Mutating a minibinder against a bacterial cytochrome c

The target is a cytochrome c from a Gammaproteobacteria bacterium, and the sequence used may be one domain of the protein.

Target sequence: MRHTSRQFRHPRHLLAGLLAGACLTMPALASEGEIEYREHTMEAIGGHMQAAADILQQKVPHQSHLSLHVNSLVAMSGIVDTLWPESSKGGDSLDAVWENPEDFAGKIDAFQDAASELKAALDGGGNLGAAFQKVGQACKGCHDDYRAE

The site is mostly helical and has two sides. One runs from Met42 to Leu66 of the target, the other from Gly126 to Arg147. Both mix hydrophobic side chains with glutamines and charged residues.

The binder has 67 residues and four helices.

Starting binder: DDDDFFNRLMNREDLIEMADILIEDNDDDEEVQELMEFAEQSGSGDPADLQKIFSLIMDIFRKWFQV

Backbone model:
Amino acid sequence: MRHTSRQFRHPRHLLAGLLAGACLTMPALASEGEIEYREHTMEAIGGHMQAAADILQQKVPHQSHLSLHVNSLVAMSGIVDTLWPESSKGGDSLDAVWENPEDFAGKIDAFQDAASELKAALDGGGNLGAAFQKVGQACKGCHDDYRAE
Amino acid sequence: DDDDFFNRLMNREDLIEMADILIEDNDDDEEVQELMEFAEQSGSGDPADLQKIFSLIMDIFRKWFQV
């Protein structure tokens, strides 16, 4: 392939083709990207919960790491309500998420509140076991109503 | 201070309340049934028994975190 054919068509066909191709694929990638991002973010939350449980069960001697995992849960709870834009219907989420937005928001609020209470218990000497259970109940409460399978 | 960490986990009344919540929601689960049996046998607040009850509770809750 020699430069002469591309050189004569360069200003219009090459630039337009590249830009048009990128633009045409972005909406579909953004929709699937939102579903995948939501799933990865939920997995990250789950990973912090599992690691916190390992410490609380005394399977490992890393009590000083507990605050890192709890702080991470609080931080991530602050973005969870943004993970279900209208364009992201599907994945493991039931249509009920978008059909019952006030109830779904209540489930998210319960998780955010429980995560904050767990941090307060950690920092202020409250009951860590009870506070951690409340976070787990919030996970289950939302998943039972709004997650497929 | 590390002792305070574990004392906050080992309160018998709180652990029994946590177990009761799980039993109401999951009475058919084998792990919940094992928790019920152990909790009924454990009346004393023995630290080893409390730690086992807590560990069984956490094993059940870990299922709720899986995505």

At the start, binder helix 1 lies against target Leu56 and Leu128, helix 2 meets target Asn127 and Gln133, and helix 4 spans both sides of the site. All structures and binding changes here come from a computational model of the interface, and none is measured. Mutations are always in the binder, and each variant is made from and compared with the baseline, the best design up to that point.

With Phe5→Leu, the predicted interface is about as good as the baseline's. In helix 1, the phenylalanine touches target Leu56, Gln63, Leu66 and Leu128, whereas the smaller leucine reaches only Gln63 and Leu128. A hydrophobic side chain that keeps those two contacts appears to be enough. The baseline keeps Phe5.

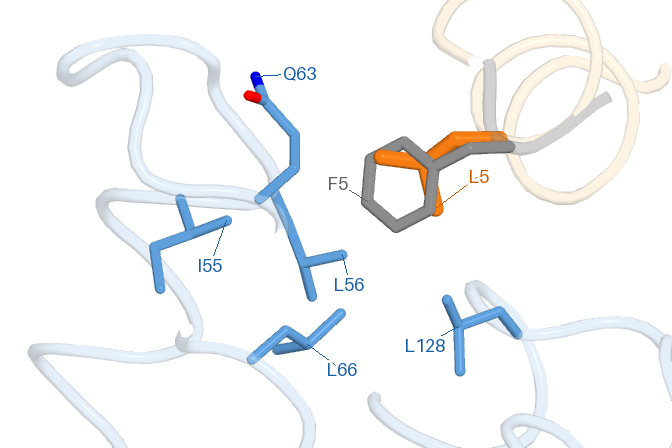
Phe5→Leu near target Leu56, Gln63, Leu66 and Leu128, with the old side chain gray, the new one orange and target residues blue. Dashes in these pictures mark polar contacts in a single prediction; the description keeps to bonds found in a majority of the models.

The Gln66→Glu change is predicted to help binding. This residue, in the binder's C-terminal tail, hydrogen-bonds through its backbone to target Arg147 both before and after. Elsewhere, binder Asp25 gains a salt bridge to target Lys140, and binder Gln51 a hydrogen bond to target Gln58. A negative charge may suit the neighborhood of the arginine, though no direct salt bridge appears. Glu66 enters the baseline.

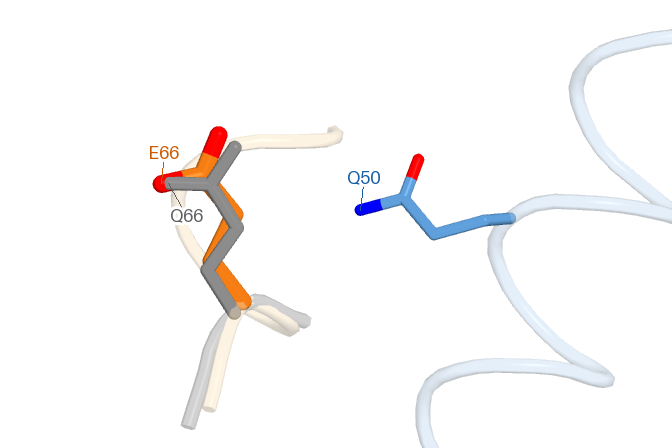
Gln66→Glu, shown with target Gln50.

Together, Asp3→Glu, Gln51→Lys and Arg62→Gln are computed to be strongly unfavorable for binding. The model cannot place this variant on the target with confidence. In the baseline, Asp3 has no stable contact and Gln51 bonds to target Gln58, while Arg62 in helix 4 bonds to target Gln50 and Gln57 and forms a salt bridge with target Asp54. Losing that network is the likeliest cause, but the three mutations are not separated. The variant is dropped.

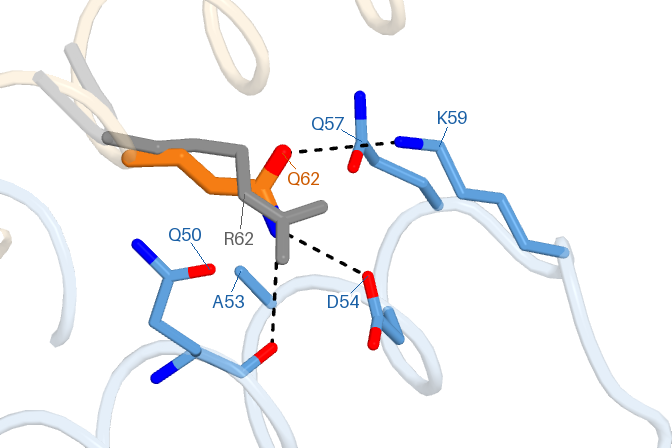
Arg62→Gln beside target Gln50, Ala53, Asp54, Gln57 and Lys59.

For Leu15→Ser, the model predicts impaired binding. Neither side chain at this helix 2 position holds a contact with the target. Even so, binder Asp25 loses its salt bridge, binder Phe61 leaves target Gly136, and binder Arg62 loses its bond to the backbone of target Gln50. Leucine may support the binder's own fold in a way that small, polar serine cannot. Leu15 stays.

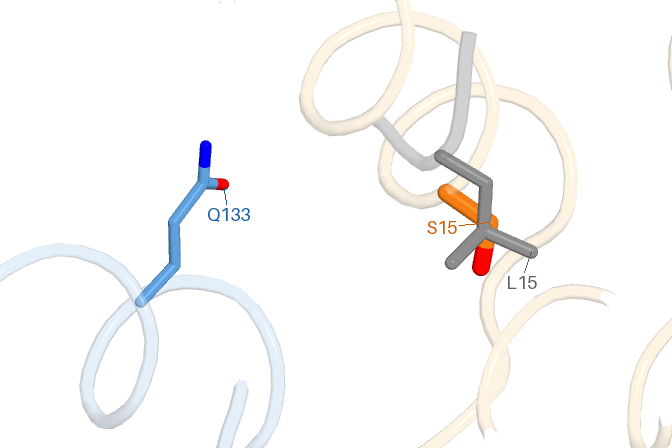
Leu15→Ser, shown with target Gln133.

Relative to the baseline, Ser55→Glu is expected to be detrimental to binding. The serine, in helix 4, hydrogen-bonds to target Gln57 through both backbone and side chain, while glutamate only grazes that residue. The neighboring bond from binder Gln51 to target Gln58 also goes. A short hydroxyl side chain probably fits this close approach better than a long, charged one, and Ser55 is retained.

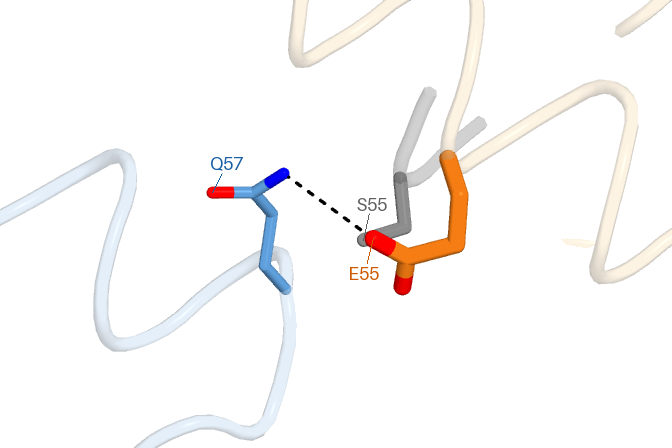
Ser55→Glu next to target Gln57.

Arg62→Lys gives a predicted interface worse than the baseline's. Lysine keeps the salt bridge to target Asp54, the hydrogen bond to target Gln57 and the bond from its own backbone to target Gln50. It loses the two bonds that the arginine side chain makes to Gln50. Positive charge alone therefore seems insufficient, plausibly because arginine's broad guanidinium group can serve more partners at once than a single amine. The baseline is unchanged.

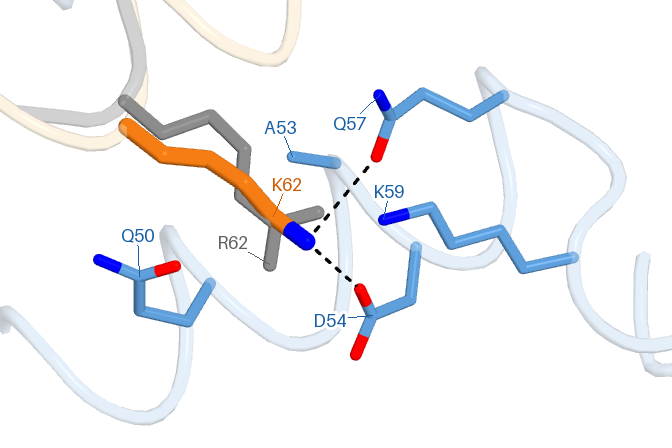
Arg62→Lys among target Gln50, Ala53, Asp54, Gln57 and Lys59.

The Arg62→Tyr change hurts binding in the model, and no reliable placement of the binder emerges. There are thus no new contacts to inspect. Tyrosine has neither the charge to pair with target Asp54 nor several donors for the nearby target glutamines, which would fit a need for both at this position. Arg62 remains.

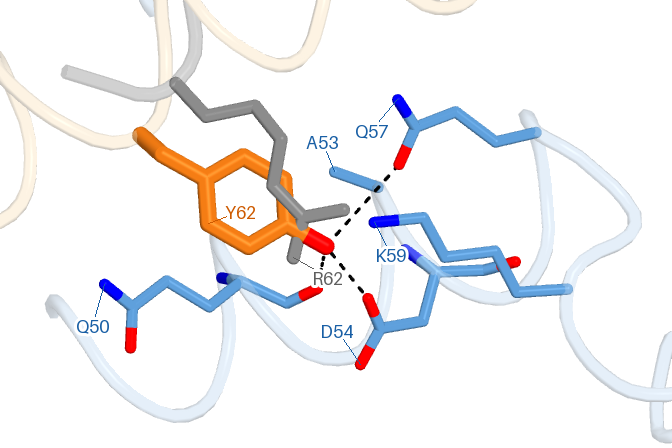
Arg62→Tyr with target Gln50, Ala53, Asp54, Gln57 and Lys59.

The pair Asp59→Arg and Phe65→Tyr, both in helix 4, is predicted to be unfavorable for binding. The aspartate bonds to target Gln57 and pairs with target Lys59, whereas arginine keeps neither contact and brings a like charge toward that lysine. At position 65, tyrosine still touches target Met49 and Gln50 but loses Phe132 and Cys139, perhaps because its hydroxyl sits poorly in this largely nonpolar patch. Either mutation could be responsible, and neither is kept.

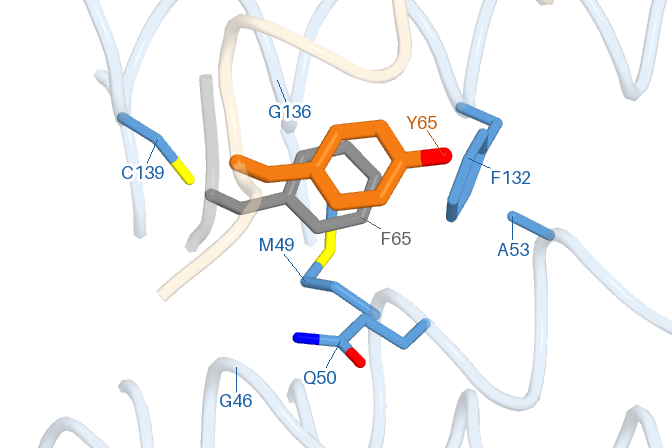
Phe65→Tyr near target Met49, Gln50, Phe132 and Cys139.

For Met18→His, Phe61→Tyr and Val67→Gln combined, the model returns impaired binding. In helix 2, His18 keeps the methionine's contact with target Gln133 and adds a hydrogen bond to it and a contact with target Ala130. In helix 4, Tyr61 gains a bond to target Gln137 but loses target Phe132. The terminal residue touches target Glu43 either way. All three mutations make a nonpolar side chain more polar, and the new bonds may not repay the cost of shedding water. The variant is set aside.

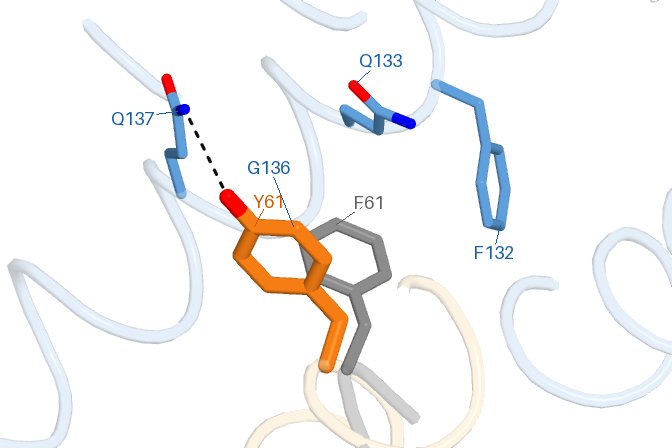
Phe61→Tyr against target Phe132, Gln133, Gly136 and Gln137.

Asp2→Ile is likely neutral for binding, according to the model. The aspartate, at the start of helix 1, only brushes target Gln63, and isoleucine makes no lasting contact. Binder Met10 and Phe54 leave target Gly129 without apparent cost. A hydrophobic group seems to find nothing to cover here, and the baseline stands.

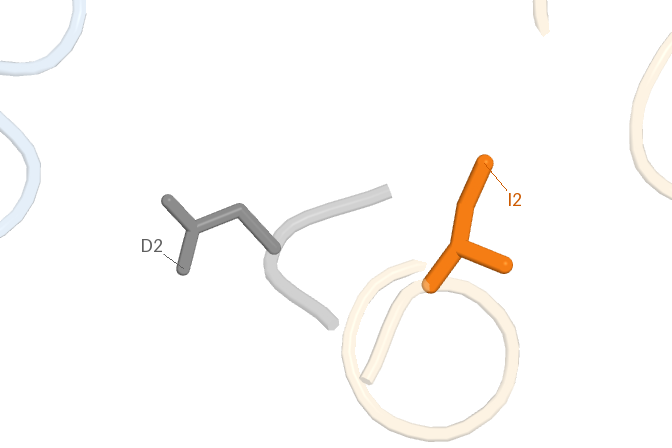
Asp2→Ile, with the old binder laid onto the new pose and no target residue close enough to draw.

With Phe6→Val and Gln51→Asp, the predicted interface falls below the baseline's. Position 6 in helix 1 makes only slight contact with target Gln58 as either residue. Position 51 in helix 4 loses its hydrogen bond to that same glutamine, possibly because aspartate is too short to reach. The smaller valine could also loosen the binder's own packing, so the cause is unresolved. Both are discarded.

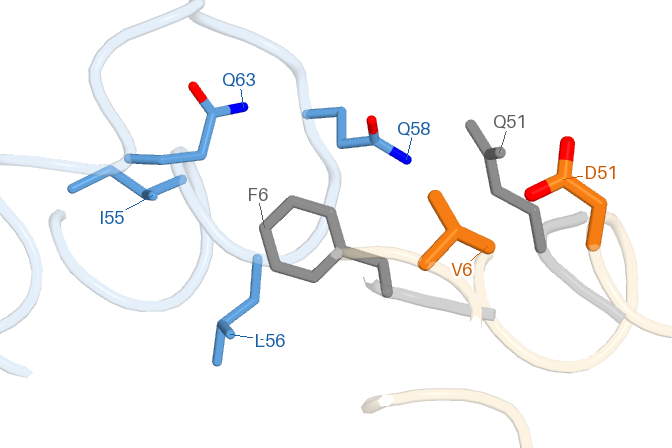
Phe6→Val and Gln51→Asp near target Leu56, Gln58 and Gln63.

The Asp14→Tyr change is computed to help binding. In helix 2, the aspartate offers a hydrogen bond to target Asn127. Tyrosine instead lies against target Gly126 and Asn127 and bonds to the asparagine through its backbone. Binder Glu17 also gains a bond to Asn127, and binder Met18 settles onto target Gly129 and Ala130. Covering this loop with a flat ring appears to outweigh the loss of the salt bridges from binder Asp25 and Asp59. Tyr14 joins the baseline.

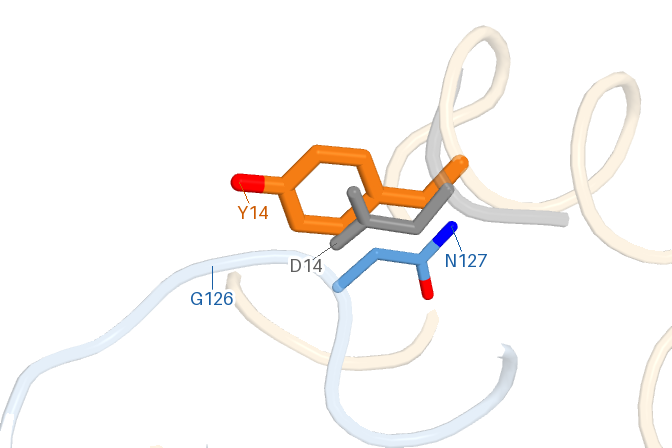
Asp14→Tyr beside target Gly126 and Asn127, with the old binder laid onto the new pose.

As a set, Asp2→Glu, Ile16→Glu and Ile21→Leu are favorable for predicted binding. The longer Glu2 rests on target Gln63, which aspartate hardly reaches. In helix 2, Leu21 keeps the isoleucine's contacts with target Ala130 and Gln133 and extends to Lys134, while position 16 stays off the target. Binder Phe65 also picks up target Gly136. Better reach at the edges of the site may explain the gain, though no one mutation can be credited. All three are carried forward.

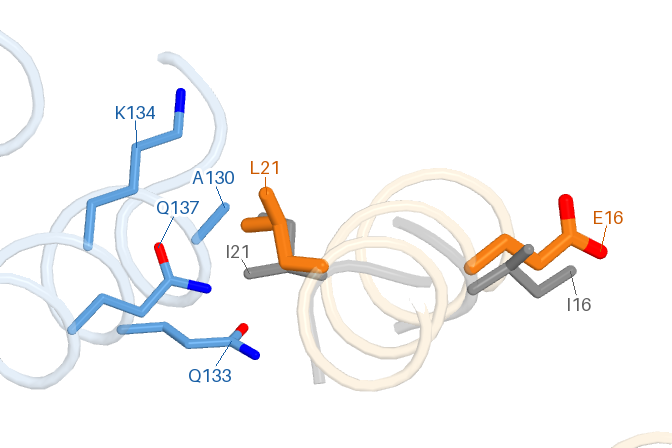
Ile21→Leu and Ile16→Glu, shown with target Ala130, Gln133, Lys134 and Gln137.

For Asp4→Glu, the model predicts essentially unaltered binding. The mutation preserves the charge at a helix 1 position where neither residue engages the target. Binder Phe6 gains a contact with target Gln63, with no evident benefit. The baseline keeps Asp4.

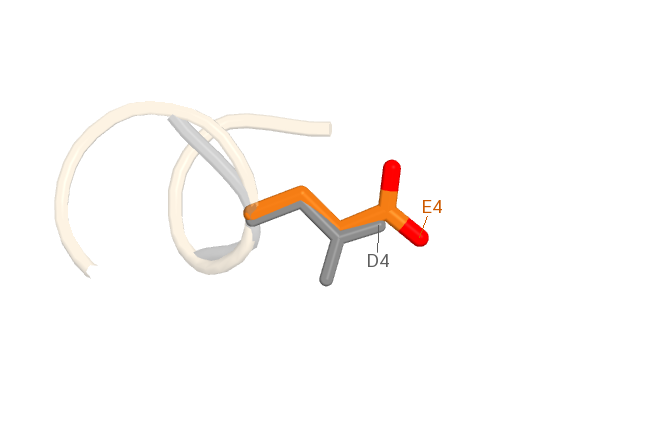
Asp4→Glu, with no target residue near enough to be drawn.

Leu35→Val with Gln51→Lys is expected to be beneficial for binding relative to the baseline. Position 35, in helix 3, is off the interface before and after. Gln51 by now scarcely meets target Gln58, whereas lysine packs against it, presumably using its long aliphatic stem. The backbone of binder Leu21 also gains a bond to target Gln137. The two mutations share the credit and both are adopted. Lys51 also belongs to the earlier variant containing Arg62→Gln, so its acceptance here strengthens the suspicion that losing the arginine causes that setback.

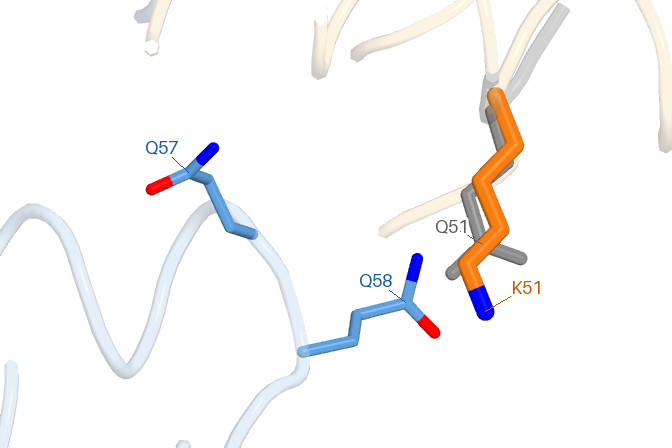
Gln51→Lys next to target Gln57 and Gln58.

For Met58→Tyr, the modelled interface is worse than the baseline's. From helix 4, methionine fits among target Ala53, Leu56, Gln57 and Phe132, between the two sides of the site. Tyrosine loses Ala53 but adds target Gly129 and Gln133, including a bond to the Gly129 backbone. The extra contacts do not translate into a gain, perhaps because a rigid ring fits this space less comfortably than a flexible chain. Met58 stays.

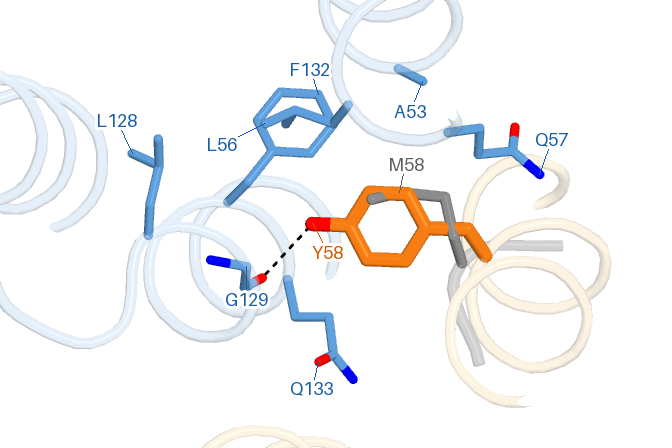
Met58→Tyr among target Ala53, Leu56, Gln57, Gly129, Phe132 and Gln133.

The Met18→Ile change is predicted to hurt binding severely. Isoleucine still touches target Gly129 and Ala130, but the backbone hydrogen bond from position 18 to target Gln133 disappears. Binder Leu21 also loses its bond to target Gln137, and binder Phe61 leaves target Phe132. Isoleucine branches close to the backbone and may disturb the seating of helix 2, although the contacts only partly account for so large a drop. Met18 is retained.

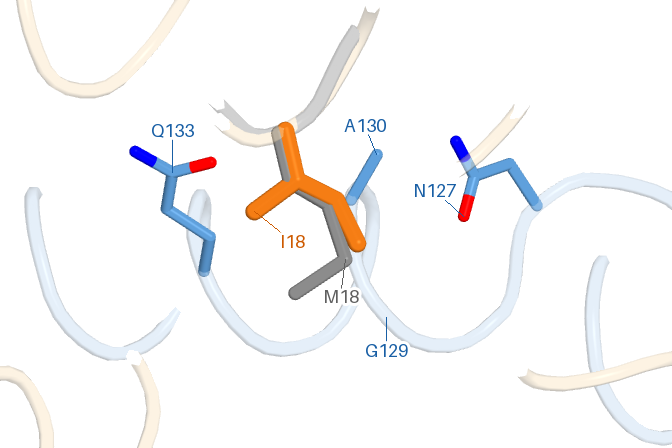
Met18→Ile near target Asn127, Gly129, Ala130 and Gln133.

The combination of Phe6→Leu, Leu22→Val and Phe61→Val is computed to be unfavorable for binding. In this baseline Phe6 covers target Leu56, Gln58 and Gln63, of which leucine keeps only Gln58. Position 22 in helix 2 remains at the fringe of target Gln133, and Val61 retains the phenylalanine's partners, target Phe132 and Gln133. Binder Arg62 loses the bond from its backbone to target Gln50. Three smaller side chains probably leave looser packing, with individual shares unknown. None is kept.

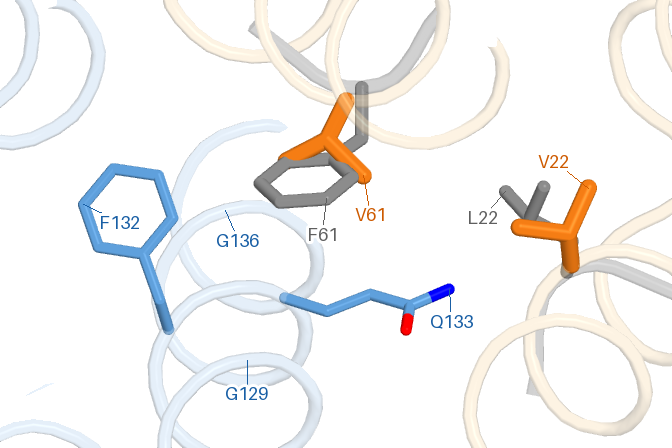
Phe61→Val and Leu22→Val, shown with target Gly129, Phe132, Gln133 and Gly136.

For Leu22→Ala, Arg62→Thr and Glu66→Asp together, the prediction is impaired binding. Position 22 still only skims target Gln133, and Asp66 makes a backbone bond to target Arg147, which Glu66 hardly touches in this baseline. The short, neutral Thr62 gives up the salt bridge to target Asp54 and every hydrogen bond to target Gln50 and Gln57. That loss is the probable cause, in line with the single mutations at position 62. The baseline is unchanged.

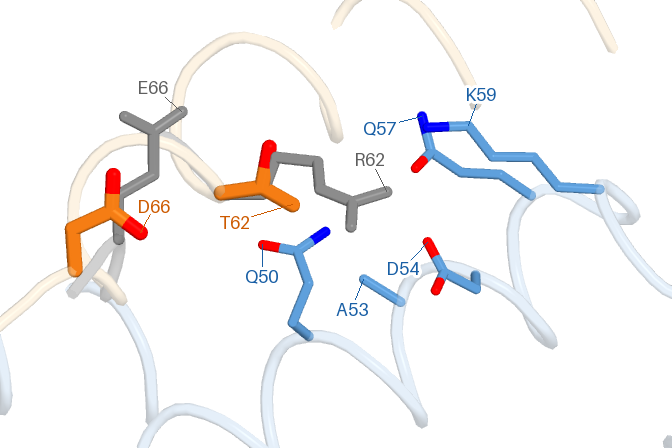
Arg62→Thr and Glu66→Asp, shown with target Gln50, Ala53, Asp54, Gln57 and Lys59.

The best design overall carries Asp2→Glu, Asp14→Tyr, Ile16→Glu, Ile21→Leu, Leu35→Val, Gln51→Lys and Gln66→Glu. It is predicted to bind far better than the starting binder, and its interface is modelled with confidence.

Final binder: DEDDFFNRLMNREYLEEMADLLIEDNDDDEEVQEVMEFAEQSGSGDPADLKKIFSLIMDIFRKWFEV

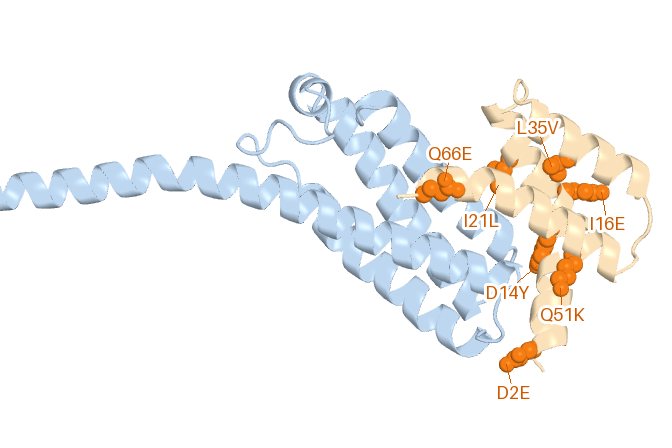
The whole final complex, with the target pale blue, the binder pale orange and the side chains that differ from the start as orange spheres.

The predictions favor a binder whose helix 4 supplies both a polar network and hydrophobic packing. They call for arginine at position 62 to join target Gln50, Asp54 and Gln57, a small serine at 55 beside target Gln57, and flexible methionine at 58 between target Leu56 and Phe132. Binder Phe61, Trp64 and Phe65 cover the surface from target Met49 across to Lys140, although the phenylalanines are changed only in combinations and the tryptophan is untested.

On helix 2, the predictions favor tyrosine at 14 over the target's Gly126 and Asn127 loop, methionine at 18 against target Gly129 and Ala130, and leucine at 15 despite its lack of target contact. Glutamate is preferred to glutamine at binder position 66, while Leu21 and Lys51 have support only as parts of combinations. Helix 1 is more tolerant, taking phenylalanine or leucine at 5 and conservative change at 4.

The changes to avoid, by these predictions, are replacing Arg62 even with lysine, placing glutamate at 55, a rigid ring at 58 or branched isoleucine at 18, and making several of the binder's hydrophobic side chains smaller or more polar at once.